The target is an antibiotic biosynthesis monooxygenase from Terriglobia.

Target sequence: MIVLKVDMVVKPGTEEKCREYIHILQENSRQEPGCMLYIGHQSTEDSRKFMFYEQYRDHAALEAHRNAPYFQQYVNAGLDTIMEERSRDLYRAVE

Starting nanobody, numbered sequentially along the chain: EVQLVESGGGVVQPGGSLRLSCVASRISLGSTDVAWYRQTPGNQRDWLATINTGGNTVYADSVKGRFTVSRDNAKNTVYLQMNSLRPEDTALYYCRDNWRNYWGQGTLVTVSS

Predicted structure:
Amino acid sequence: MIVLKVDMVVKPGTEEKCREYIHILQENSRQEPGCMLYIGHQSTEDSRKFMFYEQYRDHAALEAHRNAPYFQQYVNAGLDTIMEERSRDLYRAVE
Amino acid sequence: EVQLVESGGGVVQPGGSLRLSCVASRISLGSTDVAWYRQTPGNQRDWLATINTGGNTVYADSVKGRFTVSRDNAKNTVYLQMNSLRPEDTALYYCRDNWRNYWGQGTLVTVSS
């Protein structure tokens, strides 16, 4: 299992647009056979700050997510256009 | 160590063209989304374009139709072709590995007569 944590800050005034993209991404990603969990979050202290917590069965499942048409539409042509900052970090469970 | 190195910047007249390169060491650019950004003094970096692992591209409205991103995986290189350059395109241009969070150091483009 692979965990993807995404931290993001969006441009001022784009918070609602970001939430709209998150809803669409959650709906589509949760239907992926290899996506075990997908939850977007908005910070309680900074409305422009968002965090995604995502779980994939393996690297092949993550690759399938990255190549999905809705990823291209709502991340590459969506979130990417309104973000100021974003980082992506991968984790494995400690056994 | 992983490095992204931009090159191809320089001085060009309005209406001119430049081709920027982003070359990576120790990582494959074919396994990530690569984005181009630019920055003017006193401002945050502005997103310009992204190319994903499948070769699909997306552009900011300000550069759509003038700039083209391409990838050459054999050379581990991503390009930004900039046409019809304007004085407002003067900036420091960066490439970024969007999945591993690496930035290049930037290449300067100056558009002036």

All structures and outcomes here are computational predictions, and none has been checked by experiment.

## Mutant 1: position 96

Arg96Trp, in the binder's CDR3, gives a predicted gain. The arginine hydrogen-bonds to the backbone of target Arg86, but it also puts two positive charges close together. Tryptophan packs against target Asp80 and Met83 instead, so the benefit probably comes from removing repulsion and adding a broad ring surface. Binder Tyr37 and Arg45 also pick up hydrogen bonds to target Asp80 and Lys11, while some packing in CDR2 and at Trp99 is lost. This mutant becomes the incumbent.

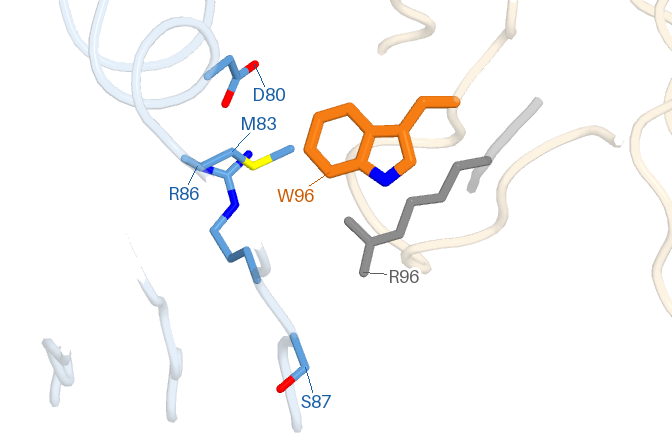
Arg96Trp beside target Asp80, Met83 and Arg86, with the old side chain gray, the new one orange and target residues blue. In every panel, a dashed line is a polar contact in that particular model; the text counts only contacts that most of the models share.

## Mutant 2: position 101

With Asn101Asp, the modelled interaction gets much weaker. The CDR3 asparagine hydrogen-bonds to the backbone of target Arg86, and the mutant has no reliable docking arrangement. An acid near an arginine looks reasonable, and the contacts don't explain the loss.

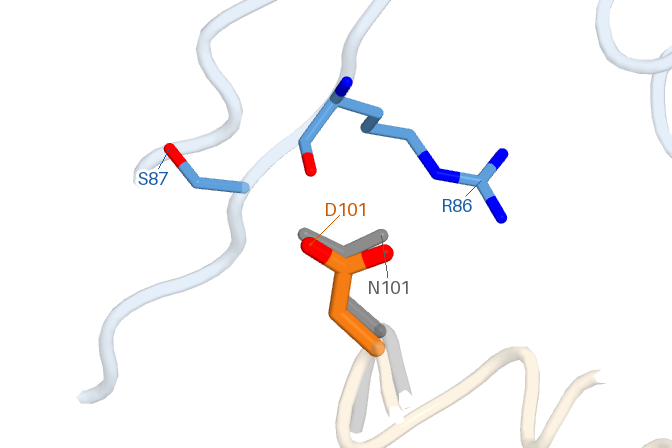
Asn101Asp with target Arg86 and Ser87.

## Mutant 3: positions 54 and 98

Gly54Lys and Asn98Gln together are expected to hurt badly. Gly54 in CDR2 only grazes target Asn67, whereas Asn98 in CDR3 hydrogen-bonds to target Asp80 and Arg88. The mutant cannot be placed with confidence, and either edit or their combination could be responsible.

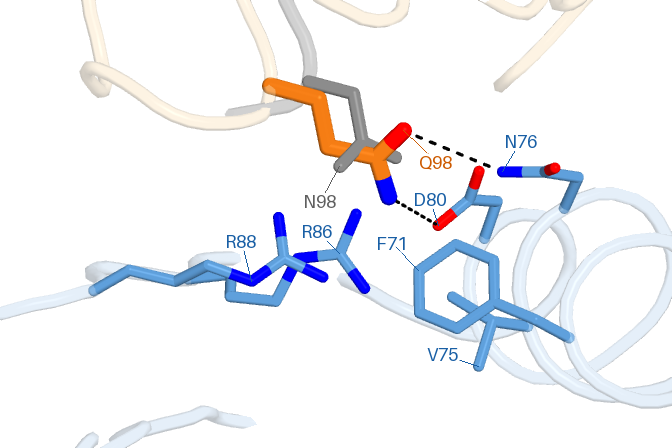
Asn98Gln with target Phe71, Asp80, Arg86 and Arg88.

## Mutant 4: positions 98 and 100

Pair Asn98Gln with Arg100Asp, and the modelled interaction gets stronger. Gln98 keeps the hydrogen bond to target Asp80 and gives up the side-chain bond to Arg88, while its backbone now bonds to both Arg86 and Arg88. Binder Trp96 adds packing against target Arg86, and Trp99 adds a backbone bond to Arg88.

Binder position 100 makes no lasting contact before or after, though reversing its charge may suit a loop lying near target arginines. The credit can't be divided, and both edits enter the incumbent.

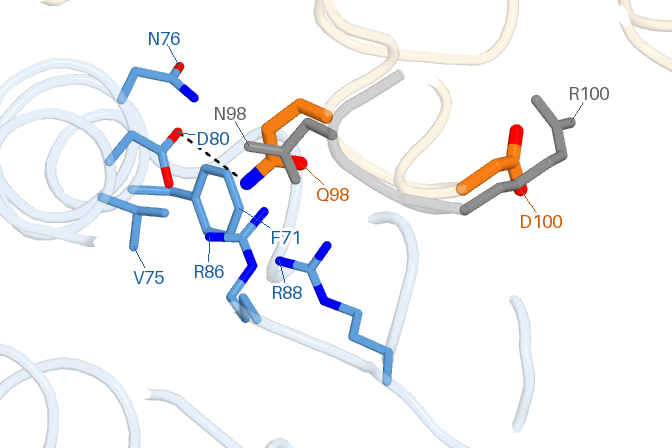
Asn98Gln and Arg100Asp, with target Asp80, Arg86 and Arg88.

## Mutant 5: positions 53, 57 and 101

Thr53Asn, Thr57Asn and Asn101Ile bring a large predicted loss. In the incumbent, Thr53 hydrogen-bonds to target Asn67, Thr57 brushes Gln72, and Asn101 bonds to the Arg86 backbone. An isoleucine side chain cannot make that last bond, but with several edits and no dependable model of the complex, the cause stays open.

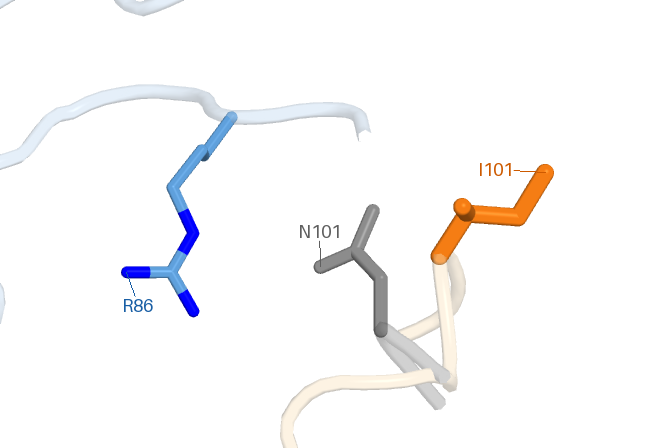
Asn101Ile near target Arg86, overlaid on the earlier design's pose.

## Mutant 6: positions 56, 98 and 99

Combining Asn56Gln, Gln98Asn and Trp99Tyr makes the modelled interaction far weaker, with no convincing binding mode. The incumbent's Trp99 packs against target Leu4, Leu62, Arg66 and Arg88, a spread that a smaller ring might not cover. Binder Asn56 bonds through its backbone to target Gln72, and Gln98 to Asp80, Arg86 and Arg88, so tyrosine can't take all the blame.

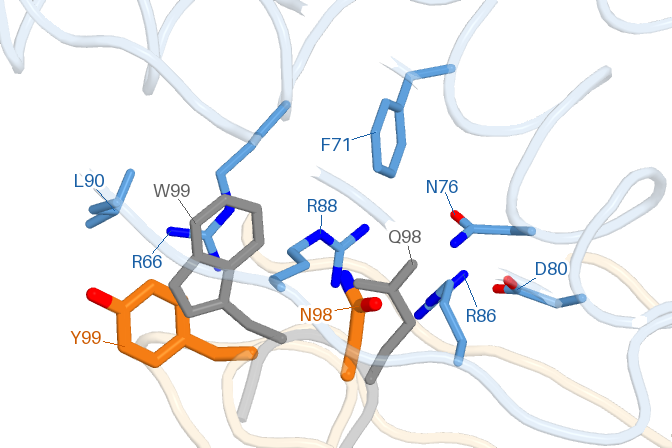
Trp99Tyr and Gln98Asn on the earlier design's pose, with target Arg66, Asp80, Arg86 and Arg88.

## Mutant 7: position 54

Gly54Lys alone is expected to hurt. The glycine has no persistent contact, and the lysine reaches over to pack against target Asn67. Meanwhile, binder Gln44 in the framework loses a hydrogen bond to target Glu84. A new local contact doesn't guarantee a better interface overall, and the incumbent stays.

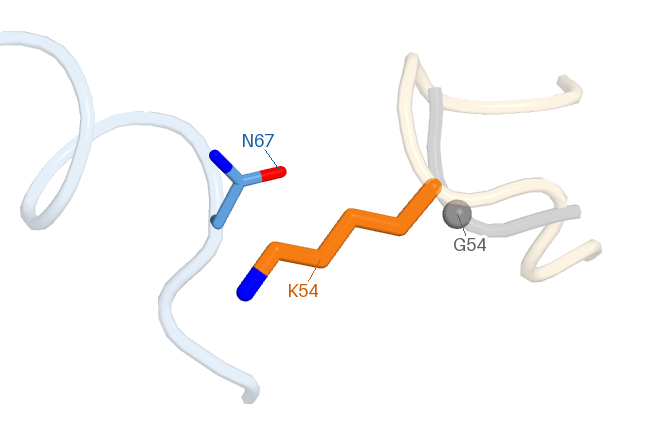
Gly54Lys beside target Asn67.

## Mutant 8: positions 33 and 96

The prediction for Asp33Tyr with Trp96Gln is a heavy loss. Asp33 in CDR1 hydrogen-bonds to target Asn76, and Trp96 lies against Asp80, Met83 and Arg86. Swapping a short acid for a bulky ring and a broad ring for an amide could disturb both patches, though the mutant's placement is too uncertain to tell.

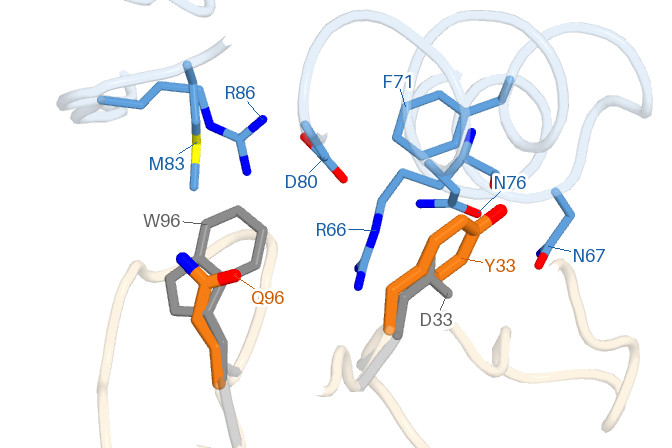
Asp33Tyr and Trp96Gln overlaid on the earlier pose, with target Asn76, Asp80, Met83 and Arg86.

## Mutant 9: positions 32, 33 and 101

Thr32Ile, Asp33Tyr and Asn101Asp sharply weaken the modelled interaction. Binder Thr32 hardly meets target Arg66, while Asp33 and Asn101 hold hydrogen bonds to Asn76 and the Arg86 backbone. No trustworthy complex emerges. Asn101Asp has already lost alone on an earlier incumbent, so this says little about the CDR1 edits.

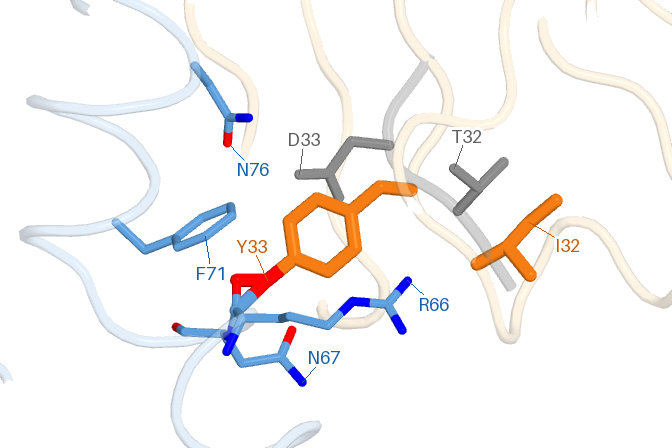
Asp33Tyr and Thr32Ile with target Arg66, Asn67, Phe71 and Asn76.

## Mutant 10: positions 33 and 58

Asp33Gly plus Val58Leu is expected to hurt greatly, and the docking becomes unreliable. Glycine removes the side chain that bonds to target Asn76. Val58 in CDR2 rests against target Gln72 and Ala77, where a longer leucine might crowd the helical surface. Neither explanation is tested separately.

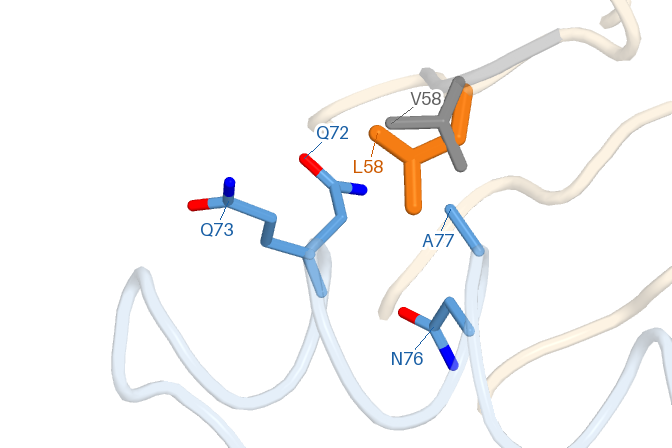
Val58Leu laid onto the earlier pose, with target Gln72, Asn76 and Ala77.

## Mutant 11: position 101

Asn101Asp, now on the incumbent carrying Gln98 and Asp100, produces a large predicted loss. As before, an asparagine that bonds to the backbone of target Arg86 is replaced, and no credible arrangement is found. The edits at 98 and 100 are not enough to accommodate it.

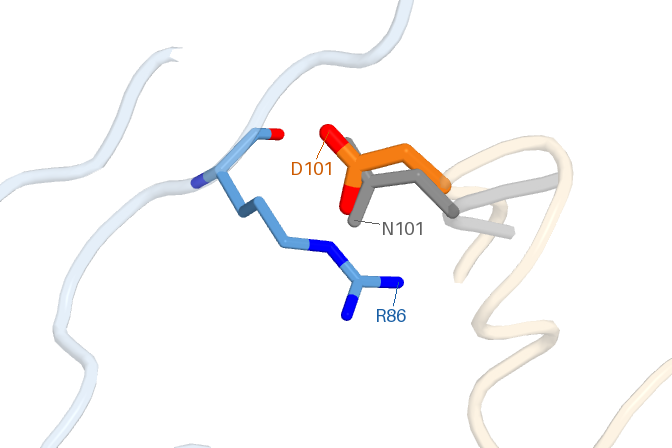
Asn101Asp next to target Arg86.

## Mutant 12: position 55

Gly55Asp in CDR2 leaves the modelled interaction much weaker. Neither residue keeps any regular contact with the target. Binder Thr53 and Gly54 gain hydrogen bonds to target Glu63 and Asn67, while Gln44 loses its bond to Glu84. Those shifts don't account for so large a drop.

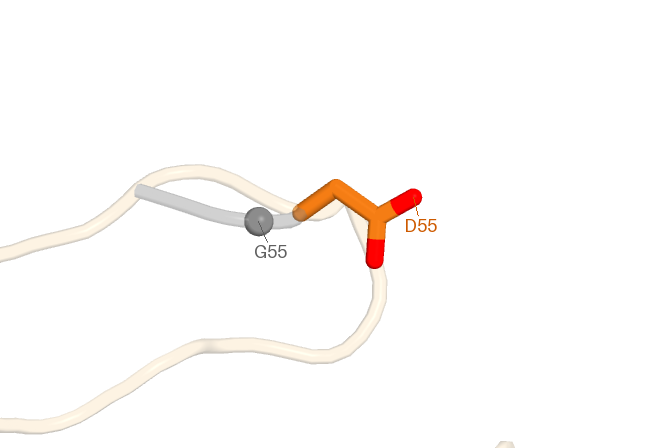
Gly55Asp, with no target residue near enough to draw.

## Mutant 13: positions 54, 55 and 101

Gly54Lys, Gly55Asp and Asn101Asp together yield a predicted gain. Asp101 exchanges the bond to the backbone of target Arg86 for a salt bridge with that arginine, and packs against both Arg86 and Arg88. Lys54 and Asp55 make no sustained target contact.

In the framework, binder Asp46 gains a salt bridge with target Lys11, Tyr37 packs against Met83, and Gln44 against Glu84. Binder Ser31 loses its bond to target Arg66, and Trp47 and Trp99 shed some packing.

Each of these edits loses by itself, so the benefit belongs to the combination. The neighbouring lysine and aspartate might offset each other's charge or reshape CDR2, but the contacts don't establish that. All three go into the incumbent.

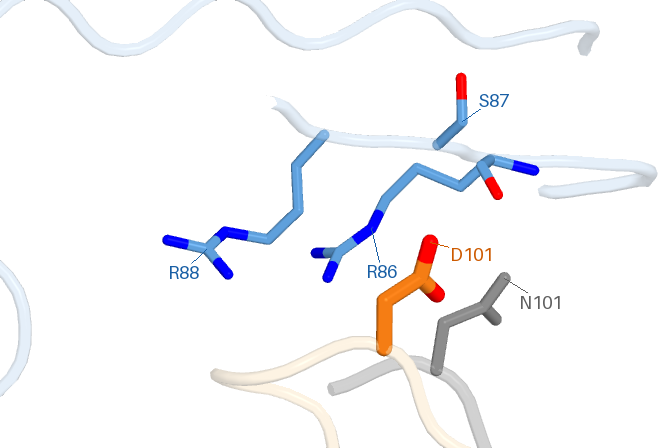
Asn101Asp with target Arg86, Ser87 and Arg88.

## Mutant 14: positions 96, 98 and 100

A steep predicted loss follows Trp96Arg, Gln98Asp and Asp100Asn. Binder Trp96 covers target Asp80, Met83 and Arg86, Gln98 packs against Phe71 and bonds to Asp80, and Asp100 just skims Arg88. The mutant has no well-defined placement. In the old arrangement it would put arginine near target Arg86 and aspartate near target Asp80, so repulsion is a plausible cause.

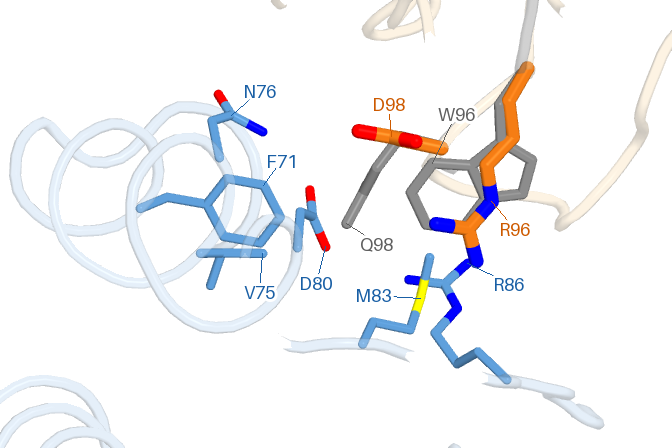
Gln98Asp and Trp96Arg overlaid on the earlier pose, with target Phe71, Asp80, Met83 and Arg86.

## Mutant 15: positions 50, 53 and 58

Thr50Gln, Thr53Asp and Val58Ile, all in CDR2, are expected to hurt considerably. Thr50 packs against target Asn76, Thr53 bonds to Asn67, and Val58 sits against Gln72 and Ala77. Larger side chains may not fit along this helical face, but without a reliable complex no single edit can be blamed.

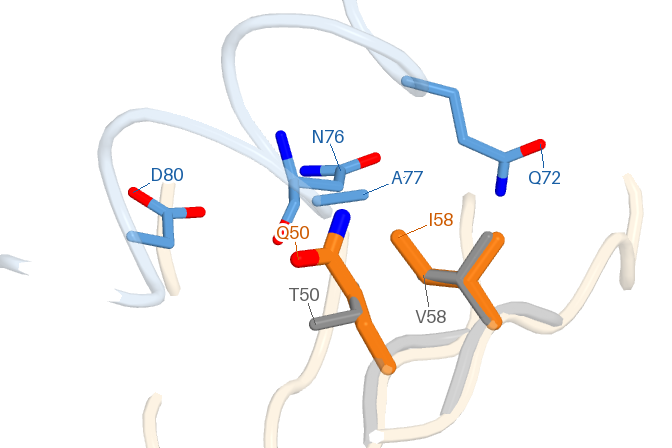
Val58Ile and Thr50Gln on the earlier pose, with target Gln72, Asn76 and Ala77.

## Mutant 16: positions 96, 100 and 101

With Trp96Arg, Asp100Asn and Asp101Asn, the modelled interaction weakens markedly. Arg96 still touches target Met83 and bonds to the Arg86 backbone, but it loses the packing against Asp80 and brings back the like-charge pairing with Arg86. Asn101 trades the salt bridge for packing against target Ser87 and a bond to the Arg88 backbone, and position 100 loses its faint touch on Arg88.

Binder Ser31 regains its bond to target Arg66, while Asn56 loses its bond to Gln72. Every edit makes CDR3 more positive, which likely suits the target's arginines poorly.

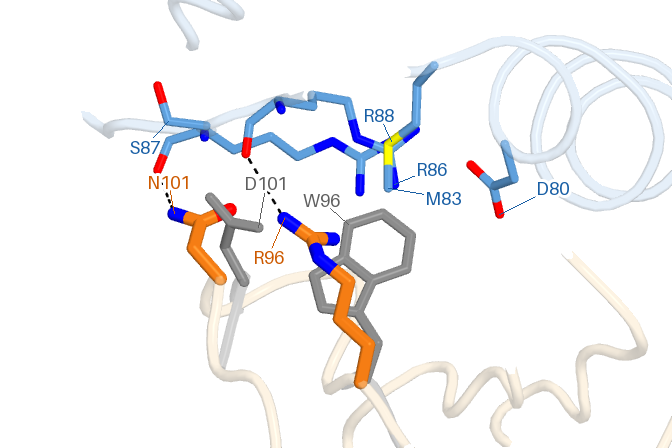
Trp96Arg and Asp101Asn with target Asp80, Met83, Arg86 and Arg88.

## Mutant 17: position 50

Thr50Leu carries a large predicted loss. The binder's threonine packs against target Asn76, and the leucine version cannot be docked convincingly. Leucine is bigger and lacks a hydroxyl, so this spot may need a compact, polar residue, which would also fit the loss in the mutant containing Thr50Gln.

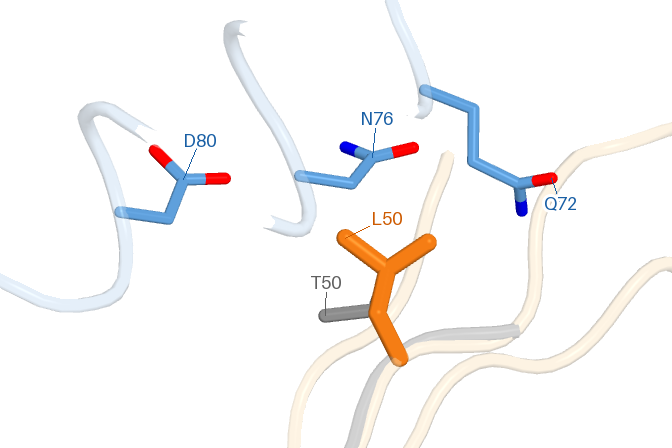
Thr50Leu laid onto the earlier pose, with target Gln72, Asn76 and Asp80.

## Mutant 18: position 52

Asn52Tyr is expected to hurt severely. This CDR2 asparagine only lightly touches target Gln72 and Asn76, yet the mutant has no dependable binding mode. The ring may be too bulky here, since light contact need not mean spare room.

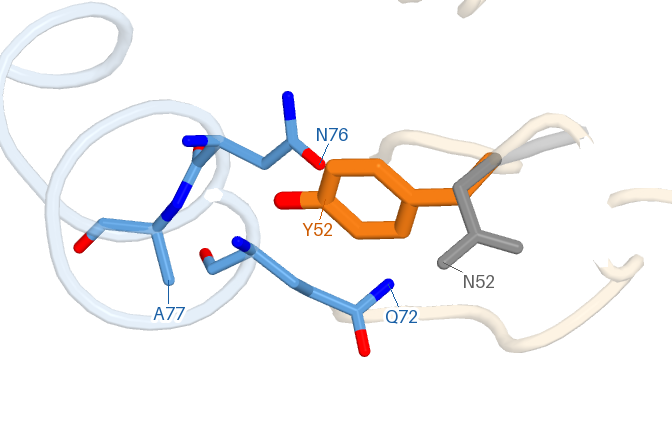
Asn52Tyr overlaid on the earlier pose, with target Gln72, Asn76 and Ala77.

## What the predictions favor

The best design is mutant 13, with Gly54Lys, Gly55Asp, Arg96Trp, Asn98Gln, Arg100Asp and Asn101Asp. It shows a large predicted gain over the start, and its interface is modelled with confidence.

Final sequence: EVQLVESGGGVVQPGGSLRLSCVASRISLGSTDVAWYRQTPGNQRDWLATINTKDNTVYADSVKGRFTVSRDNAKNTVYLQMNSLRPEDTALYYCWDQWDDYWGQGTLVTVSS

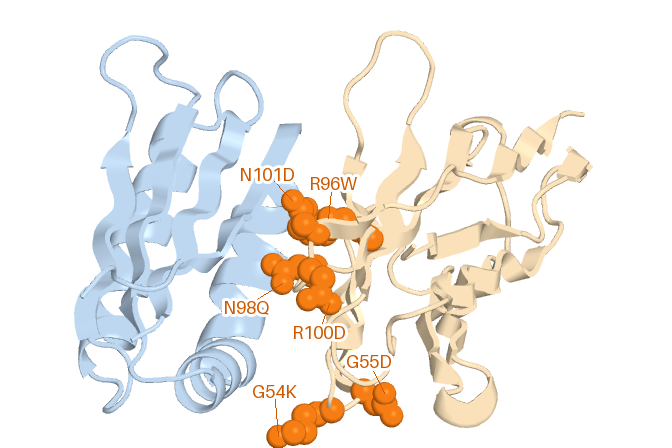
The final complex, with the target pale blue, the binder pale orange and side chains that differ from the start as orange spheres.

In CDR3, the predictions favor a large aromatic at 96 against target Asp80, Met83 and Arg86, the only gain traced to a single edit. They also favor a neutral amide at 98 bonding to target Asp80, and retaining Trp99 against Glu63, Arg66 and Asn67. Acids at 100 and 101 suit the stretch around target Arg86 and Arg88, although Asp101 helps only in company with Lys54 and Asp55.

Along the target's helical face, the models prefer the existing small residues: binder Asp33 and Thr50 at Asn76, Thr53 at Asn67, and Val58 at Gln72 and Ala77. The framework contributes too, with Tyr37 and Trp103 against target Met83, Trp47 against Thr81, and Gln44, Arg45 and Asp46 around Lys11.

The predictions argue against positive charge beside target Arg86, bulky replacements at binder positions 50 and 52, and introducing the edits at 54, 55 and 101 singly.